The target was the FAD assembly factor SdhE from Pseudomonadota.

Target sequence: MDHARLKRLRIRAWRRGFREMDLILGPFADQHAQDLDDAELAAFEALLTADDQDVYGWIIGREPPAPEHDTSLLKKLQAFDPSQGPARGA

Starting minibinder sequence: SKYGEELIVRVRLDGEAVTIPLSLAGKRVAITFTASELQEILSTLSKAEVADALRHQARNKMHEEGVRTDVDVSVDGNIYTIIVREIR

The two are predicted to dock like this:
């Protein structure tokens, strides 16, 4: 995996200025970005340019995603549960 | 028009620590970078990616204060112009 590309994704994912999104996108990037294929990495990079209020609504299922962001990457974000990943049973 | 108050901020990002204060609609927020954070950002991201990060931070920080905004960021050299418009 391209470590420079992952570093760029982590910087962008953690620096949204939107706490709920930082706590979804940041941990997701740290835990799963190395396992994404090239199409999913490109989808993640594109999603990072979209409006974060829209992205949040798509992730939590409040609104249907824009067609260009309705990807397997978004489905993985929708399935990601940061409250359960690192601290299950703690 | 759908816009209320407008703020225009120009900031040089050259690796020195910086605080970018944003005051709009009676709310004050800030985008901050230490020198080490900014050096990492500037050596890693393109200028377009840095501009996009500033746009997201400005919009999201204002949104957390209850202010809806449209934000545009442009870059010329190492000077970034952040235009923040209140949406009424």
């Amino acid at each position: 995996m391209d470590h420079a590309r992952l570093k760029r994704l982590r910087i962008r994912a953690w620096r949204r200025g939107f706490r709920e999104m930082d706590l979804i996108l940041g941990p997701f990037a740290d835990q799963h970005a190395q396992d994404l294929d090239d199409a999913e990495l490109a989808a993640f990079e594109a999603l990072l340019t979209a409006d974060d209020q829209d992205v949040y609504g798509w992730i939590i299922g409040r609104e249907p995603p824009a067609p260009e962001h309705d990807t397997s990457l978004l489905k993985k974000l929708q399935a990601f549960d940061p409250s359960q990943g690192p601290a299950r049973g703690a | 028009s759908k816009y209320g108050e407008e703020l225009i901020v120009r900031v040089r990002l050259d690796g020195e620590a910086v605080t970018i204060p944003l005051s709009l609609a009676g709310k004050r927020v800030a985008i901050t970078f230490t020198a080490s954070e900014l050096q990492e950002i500037l050596s890693t991201l393109s200028k377009a990616e840095v501009a996009d990060a500033l746009r997201h931070q400005a919009r999201n920080k204002m949104h957390e204060e209850g202010v809806r905004t449209d934000v545009d960021v442009s870059v010329d050299g190492n000077i970034y112009t952040i235009i923040v418009r209140e949406i009424r």

All structures and changes in binding described here were predicted by computation, and none was measured.

## Step 1: H56Q

In the binder's second helix, H56 lay against target R16 and T49 and hydrogen-bonded to R16 and the backbone of L48 and A50. Its replacement by glutamine was predicted to be deleterious, and the starting design remained the incumbent. Q56 kept the backbone hydrogen bonds but lost R16 and T49, suggesting that an amide could reproduce only part of what the imidazole ring supplied.

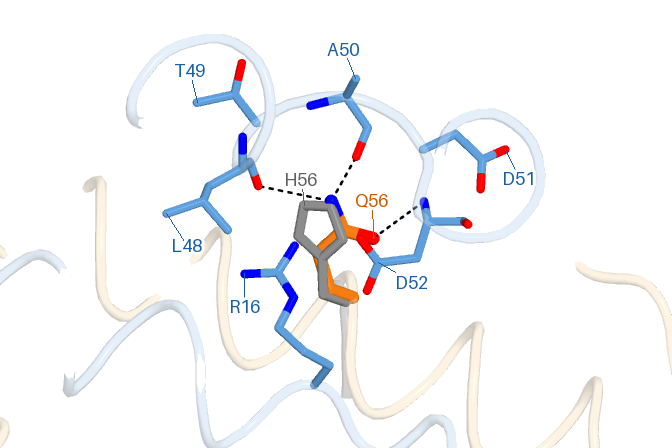
H56Q beside target R16 and L48 to D52, with the old side chain in gray, the new one in orange and target residues in blue. In every panel, a dashed line is a polar contact in that particular model; the text follows the consensus of the predictions, so the two can differ.

## Step 2: D52T

Binder D52, also in the second helix, only grazed target R12, L48 and T49. Threonine here gave a predicted loss. It made no stable target contact, and although binder T32 and K61 gained contacts, the salt bridge from binder E49 to target R12 and the hydrogen bond from binder H56 to target R16 disappeared. The aspartate may have helped indirectly, by keeping nearby polar groups in place.

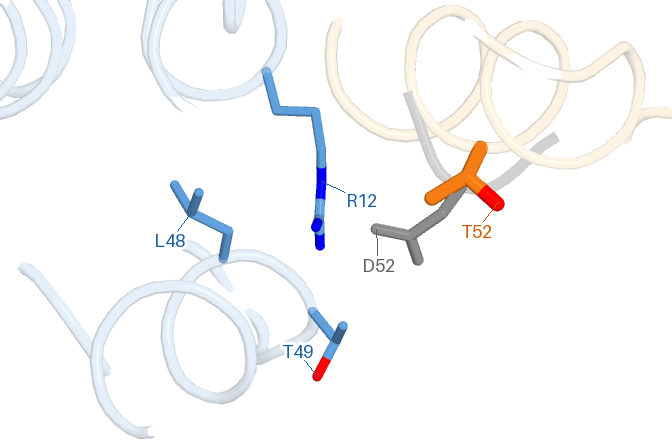
Binder replacement D52T with target R12, L48 and T49.

## Step 3: R59K

R59, in the second helix, rested against target D51 and formed a salt bridge with it. R59K was expected to enhance affinity, and this variant became the incumbent. Lysine preserved the salt bridge without the accompanying packing. A positive charge thus appeared sufficient here, although the contacts did not explain why lysine was preferred.

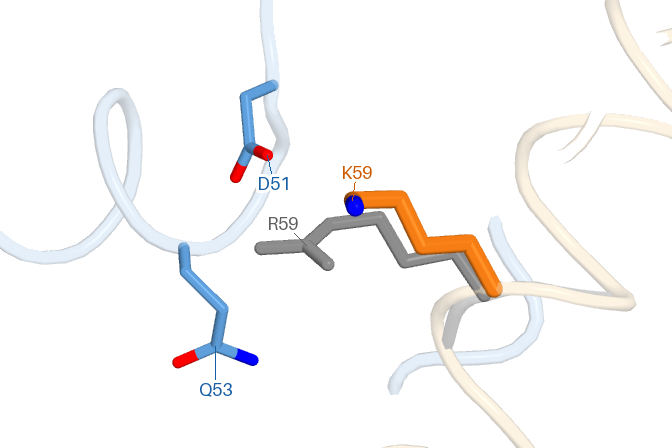
R59K alongside target D51 and Q53.

## Step 4: D52Y

Tyrosine was next placed at binder D52, on the fringe of target R12, L48 and T49. The predicted effect was strongly negative. Y52 settled against T49, but target R12 lost its contacts with binder L45 and E49, and target R15 lost binder I41. Both replacements at this position removed a negative charge near R12 and broke its salt bridge, and the bulk of tyrosine may have added to the disturbance.

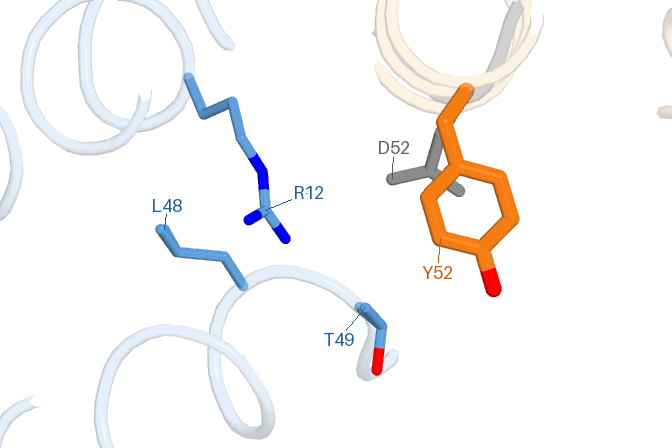
Binder replacement D52Y near target R12, L48 and T49.

## Step 5: H56W

H56W put a larger ring in place of the histidine that hydrogen-bonded to target R16, L48 and A50. The variant was a far poorer predicted binder than the incumbent. Tryptophan touched target R16, A50, D51 and D52 but made none of those hydrogen bonds, and binder L45 and E49 again lost contacts with target R12. Together with H56Q, this suggested a site suited to a compact, polar ring.

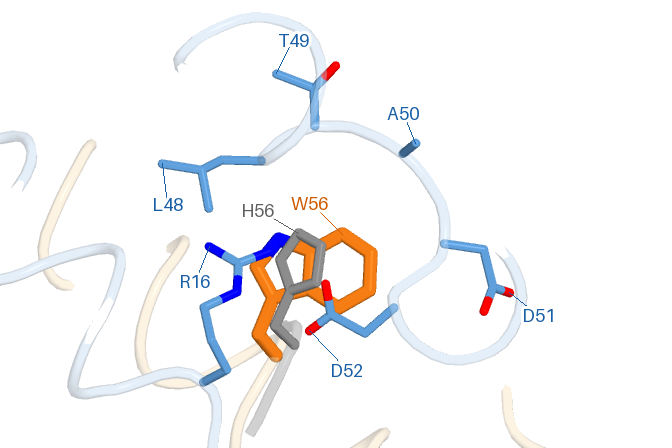
H56W among target R16 and L48 to D52.

## Step 6: L45Y

L45, in the loop between the binder's helices, nestled against R8, I11 and R12 on a target helix. Exchanging it for tyrosine produced a large predicted loss. The variant could not be placed reliably on the target, so its contacts could not be interpreted. The surface formed by I11 and the aliphatic stems of the arginines may have left too little room for an aromatic ring.

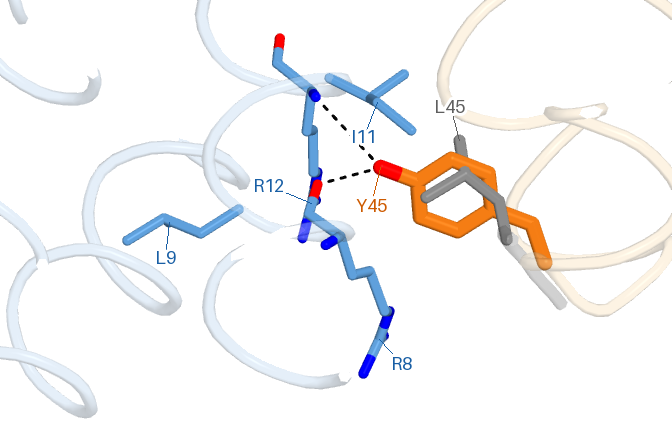
L45Y with target R8, L9, I11 and R12.

## Step 7: L45Q

The same leucine, with its contacts to target R8, I11 and R12, was changed to glutamine, a polar residue of similar size. This was predicted to be strongly deleterious. Q45 hydrogen-bonded to the R8 backbone and still touched R12, but it lost I11, and binder T44 lost R8. The new hydrogen bond apparently could not compensate for the loss of nonpolar packing.

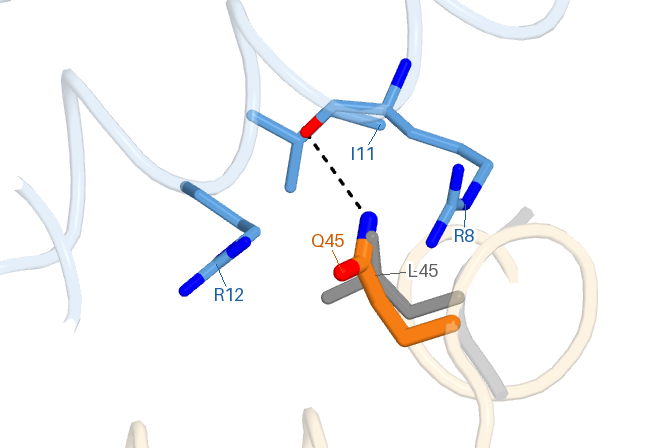
L45Q next to target R8, I11 and R12.

## Step 8: N60I

N60, in the second helix, lay against target G17, F18 and D52 and hydrogen-bonded to both that aspartate and the R16 backbone. Isoleucine in its place was expected to reduce affinity sharply. No dependable bound arrangement emerged. A branched hydrocarbon side chain cannot form the hydrogen bonds of an amide, and it would probably have left these polar target groups unsatisfied.

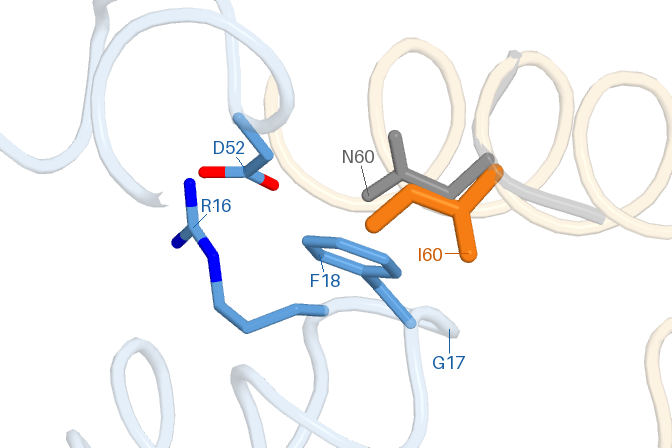
N60I laid onto the incumbent's pose, with target R16, G17, F18 and D52.

## Step 9: E64L

Further along the second helix, E64 hydrogen-bonded to the backbone of target R19 while sitting near the like charge of target E20. E64L was predicted to be neutral and was not retained. Leucine had no persistent target contact, while binder E40 gained a salt bridge to target R15. Relief of repulsion may have roughly offset the lost hydrogen bond.

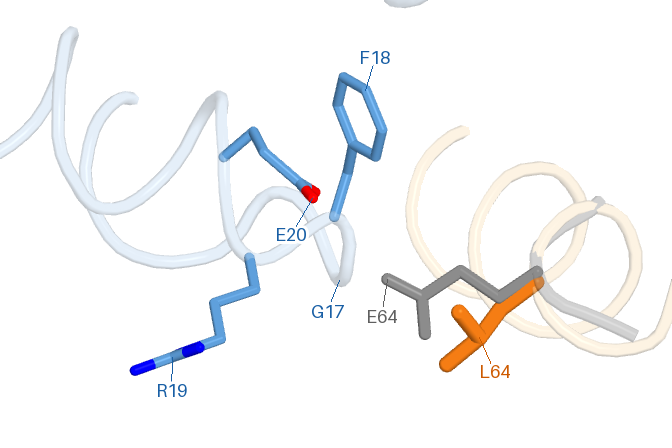
E64L and target G17, F18, R19 and E20.

## Step 10: I41H

I41, in the first helix, leaned against target R15. With histidine there, predicted binding was essentially unchanged, and the incumbent stood. H41 touched target I11 instead, and binder E64 no longer lay close to target E20. The contact between I41 and R15 therefore seemed dispensable, making its loss an unlikely explanation for earlier outcomes.

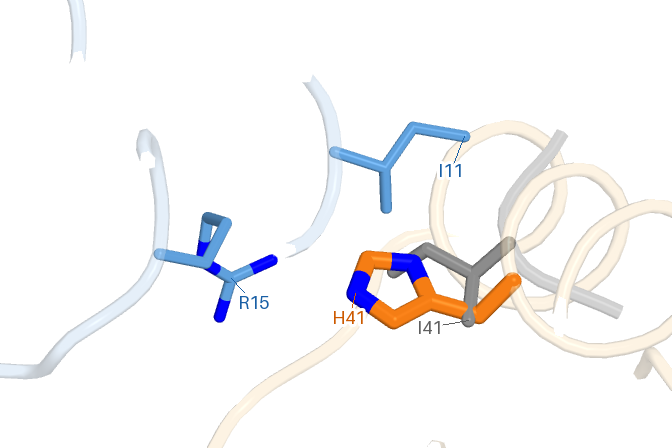
I41H with target I11 and R15.

## Step 11: Q57Y

Q57, in the second helix, contacted target R15 and hydrogen-bonded to its backbone. Tyrosine made neither a better nor a poorer predicted binder and was not carried forward. The ring gave up the hydrogen bond but spread across target R15, R16 and G17, so broader packing plausibly substituted for the polar interaction.

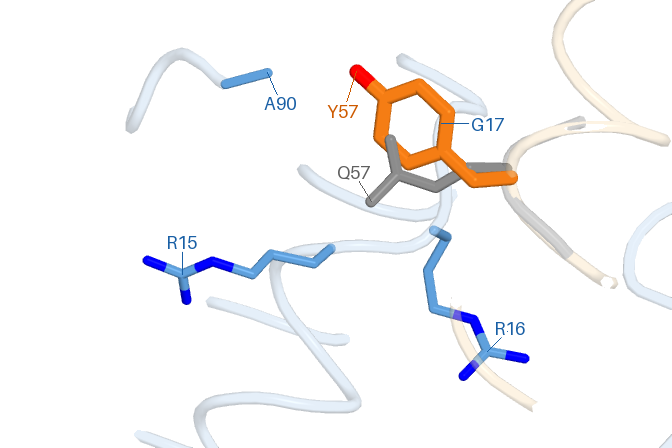
Q57Y with target R15, R16, G17 and A90.

## Step 12: N60Y

Binder N60, whose hydrogen bonds linked target R16 and D52, was replaced by tyrosine. A large predicted loss followed. As with isoleucine, the position of the binder on the target became uncertain. The hydroxyl of tyrosine can form hydrogen bonds, but at the end of a bulky ring it probably reached too far for a site so close to the target backbone.

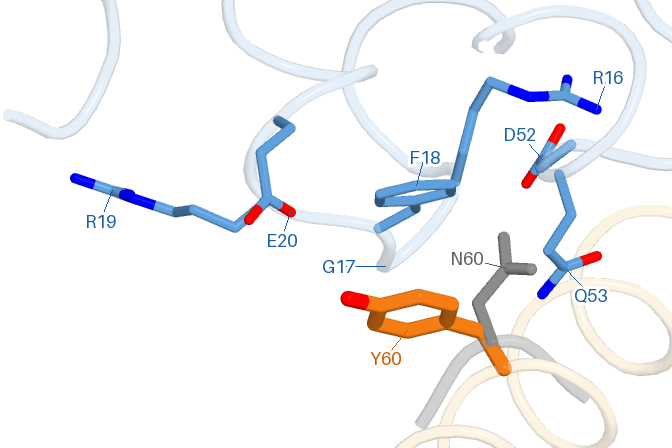
N60Y with target R16 to E20, D52 and Q53.

## Step 13: R55Y

R55, in the second helix, donated a hydrogen bond to the backbone of target T49. The predicted effect of R55Y was negative. Tyrosine found no lasting partner, and the salt bridge between binder K59 and target D51 was also lost. The long, flexible arginine may have helped to hold this stretch of the target against the helix.

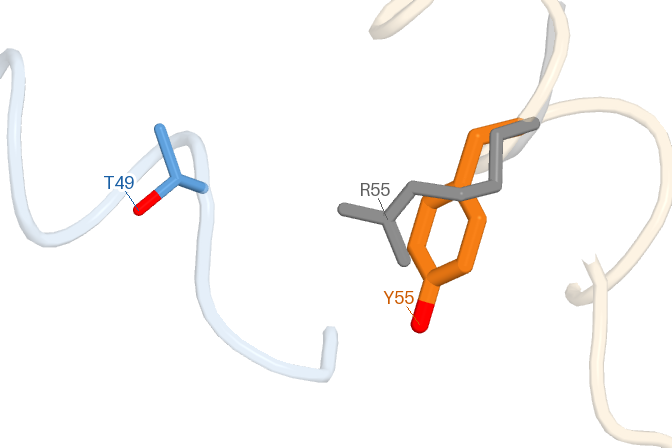
R55Y beside target T49.

## Step 14: N60S

N60S shortened the polar side chain that lay between target R16, G17, F18 and D52. It was predicted to be strongly deleterious. Serine kept the bond to the R16 backbone and the contacts with G17 and F18, but it no longer reached target D52. Since a small residue fared badly as well as larger ones, the site seemed to require the particular length and bonding pattern of asparagine.

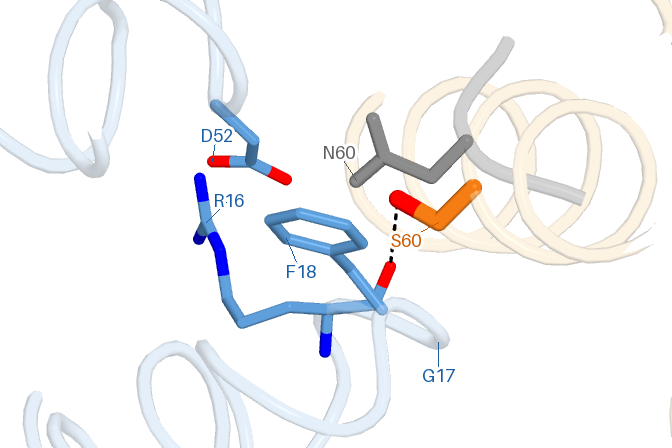
N60S among target R16, G17, F18 and D52.

## Step 15: Q57S

Serine was also tried at binder Q57, which touched target R15 and bonded to its backbone. The result was a poorer predicted binder. S57 lost R15 and only skimmed target R16 and G17. Unlike tyrosine, it was presumably too small to make up for the missing hydrogen bond through packing.

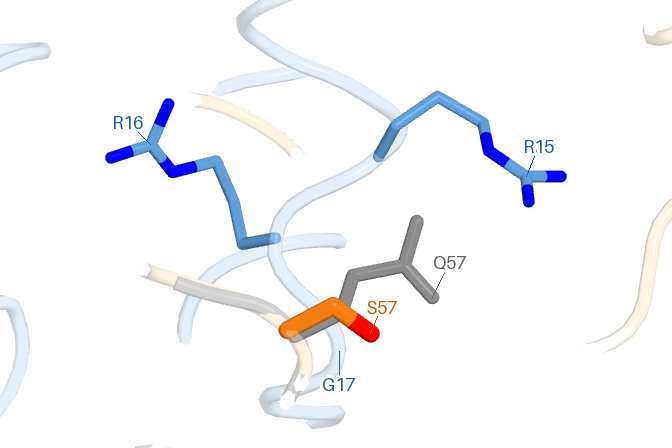
Q57S near target R15, R16 and G17.

## Step 16: E37T

E37, in the first helix, lay along target R15 and formed a salt bridge with it. E37T was predicted to be beneficial and joined R59K in the incumbent. Threonine made only marginal contact with R15. Among other shifts, the packing of binder Q57 moved from target R15 to R16, binder K59 settled against target D51, and binder N60 lost target G17. These changes offered no clear explanation, but the salt bridge was evidently not essential.

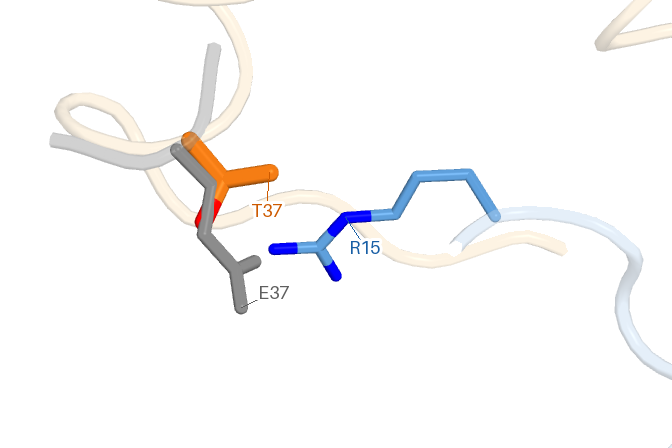
E37T beside target R15.

## Step 17: T44V

T44, in the first helix, sat against target K7, R8 and I11. Valine, which has nearly the same shape but a methyl in place of the hydroxyl, had no appreciable predicted effect and was not adopted. V44 touched the same residues, implying that shape mattered more than polarity at this position.

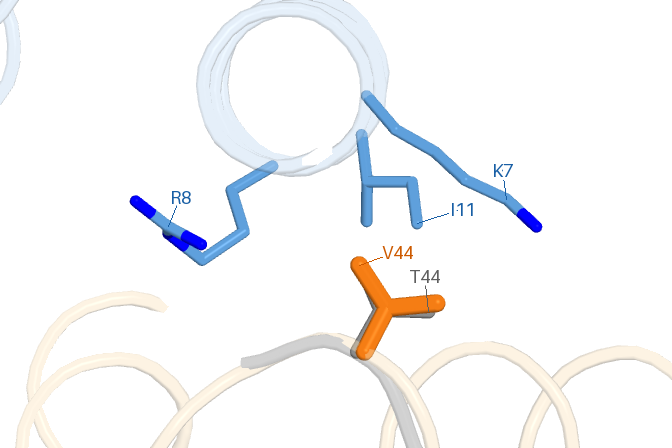
T44V with target K7, R8 and I11.

## Step 18: A53L

Binder A53, in the second helix, scarcely reached target R15. Enlarging it to leucine gave a predicted gain, and the replacement entered the incumbent. L53 now rested against R15, as did binder T37, and binder N60 regained target G17. Binder E49 and K59 lost some packing but kept their salt bridges. Leucine probably filled vacant space beside the arginine, whose long side chain offers considerable surface despite its charge.

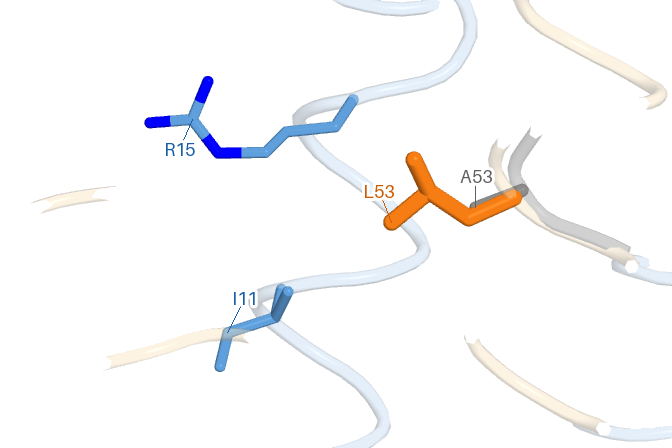
A53L with target I11 and R15.

## Step 19: E40Y

E40, in the first helix, contacted target K7 and I11 and, in the incumbent, formed a salt bridge with target R88. Tyrosine here was expected to reduce affinity greatly. The modelled complex was too uncertain for new contacts to be assigned. Either the loss of charge among basic target residues or the added bulk could have been responsible.

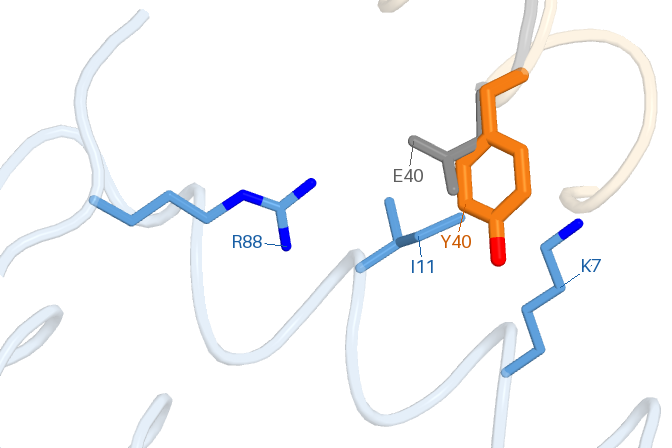
E40Y laid onto the incumbent's pose, with target K7, I11 and R88.

## The resulting design

The best design overall carried E37T, A53L and R59K. It had a confidently modelled interface and was a far better predicted binder than the starting sequence.

Final sequence: SKYGEELIVRVRLDGEAVTIPLSLAGKRVAITFTASTLQEILSTLSKAEVADLLRHQAKNKMHEEGVRTDVDVSVDGNIYTIIVREIR

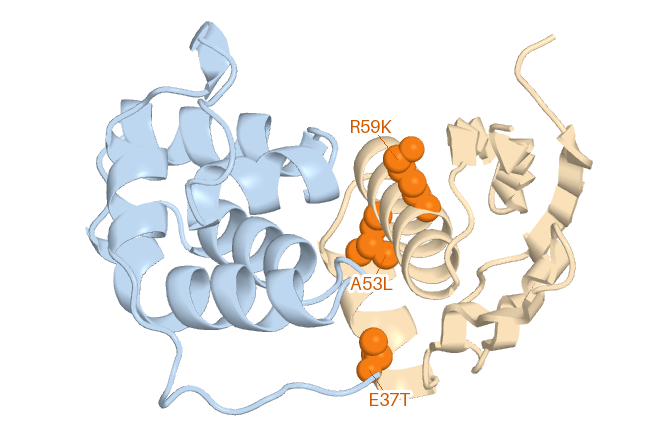
The whole final complex, with the target in pale blue, the binder in pale orange and side chains that differ from the start as orange spheres.

The predictions favored a precise polar fit between the binder's second helix and the target segments R15 to F18 and L48 to Q53. Binder H56 and N60 each linked these segments, and neither tolerated any replacement tried. Around them, the preferred binder residues were R55 for the backbone of target T49 and K59 for target D51. Position 57 accepted glutamine or tyrosine, whereas the shorter serine was disfavored. Binder H63 hydrogen-bonded to target Q53 but was never varied.

Against the basic target helix from K7 to R12, the predictions favored aliphatic packing bordered by acidic residues. This meant leucine at binder position 45, threonine or valine at 44, and retention of binder E40 and D52, with the untested E49 supplying salt bridges to target R8 and R12. Target R15, by contrast, was better served by uncharged packing from binder T37 and L53. Binder positions 41 and 64 each tolerated the one replacement tried.

On these predictions, a design should avoid large aromatic residues at binder positions 40, 45, 52, 55, 56 and 60, glutamine in place of L45, and replacements of H56 or N60 that keep only part of their hydrogen bonding.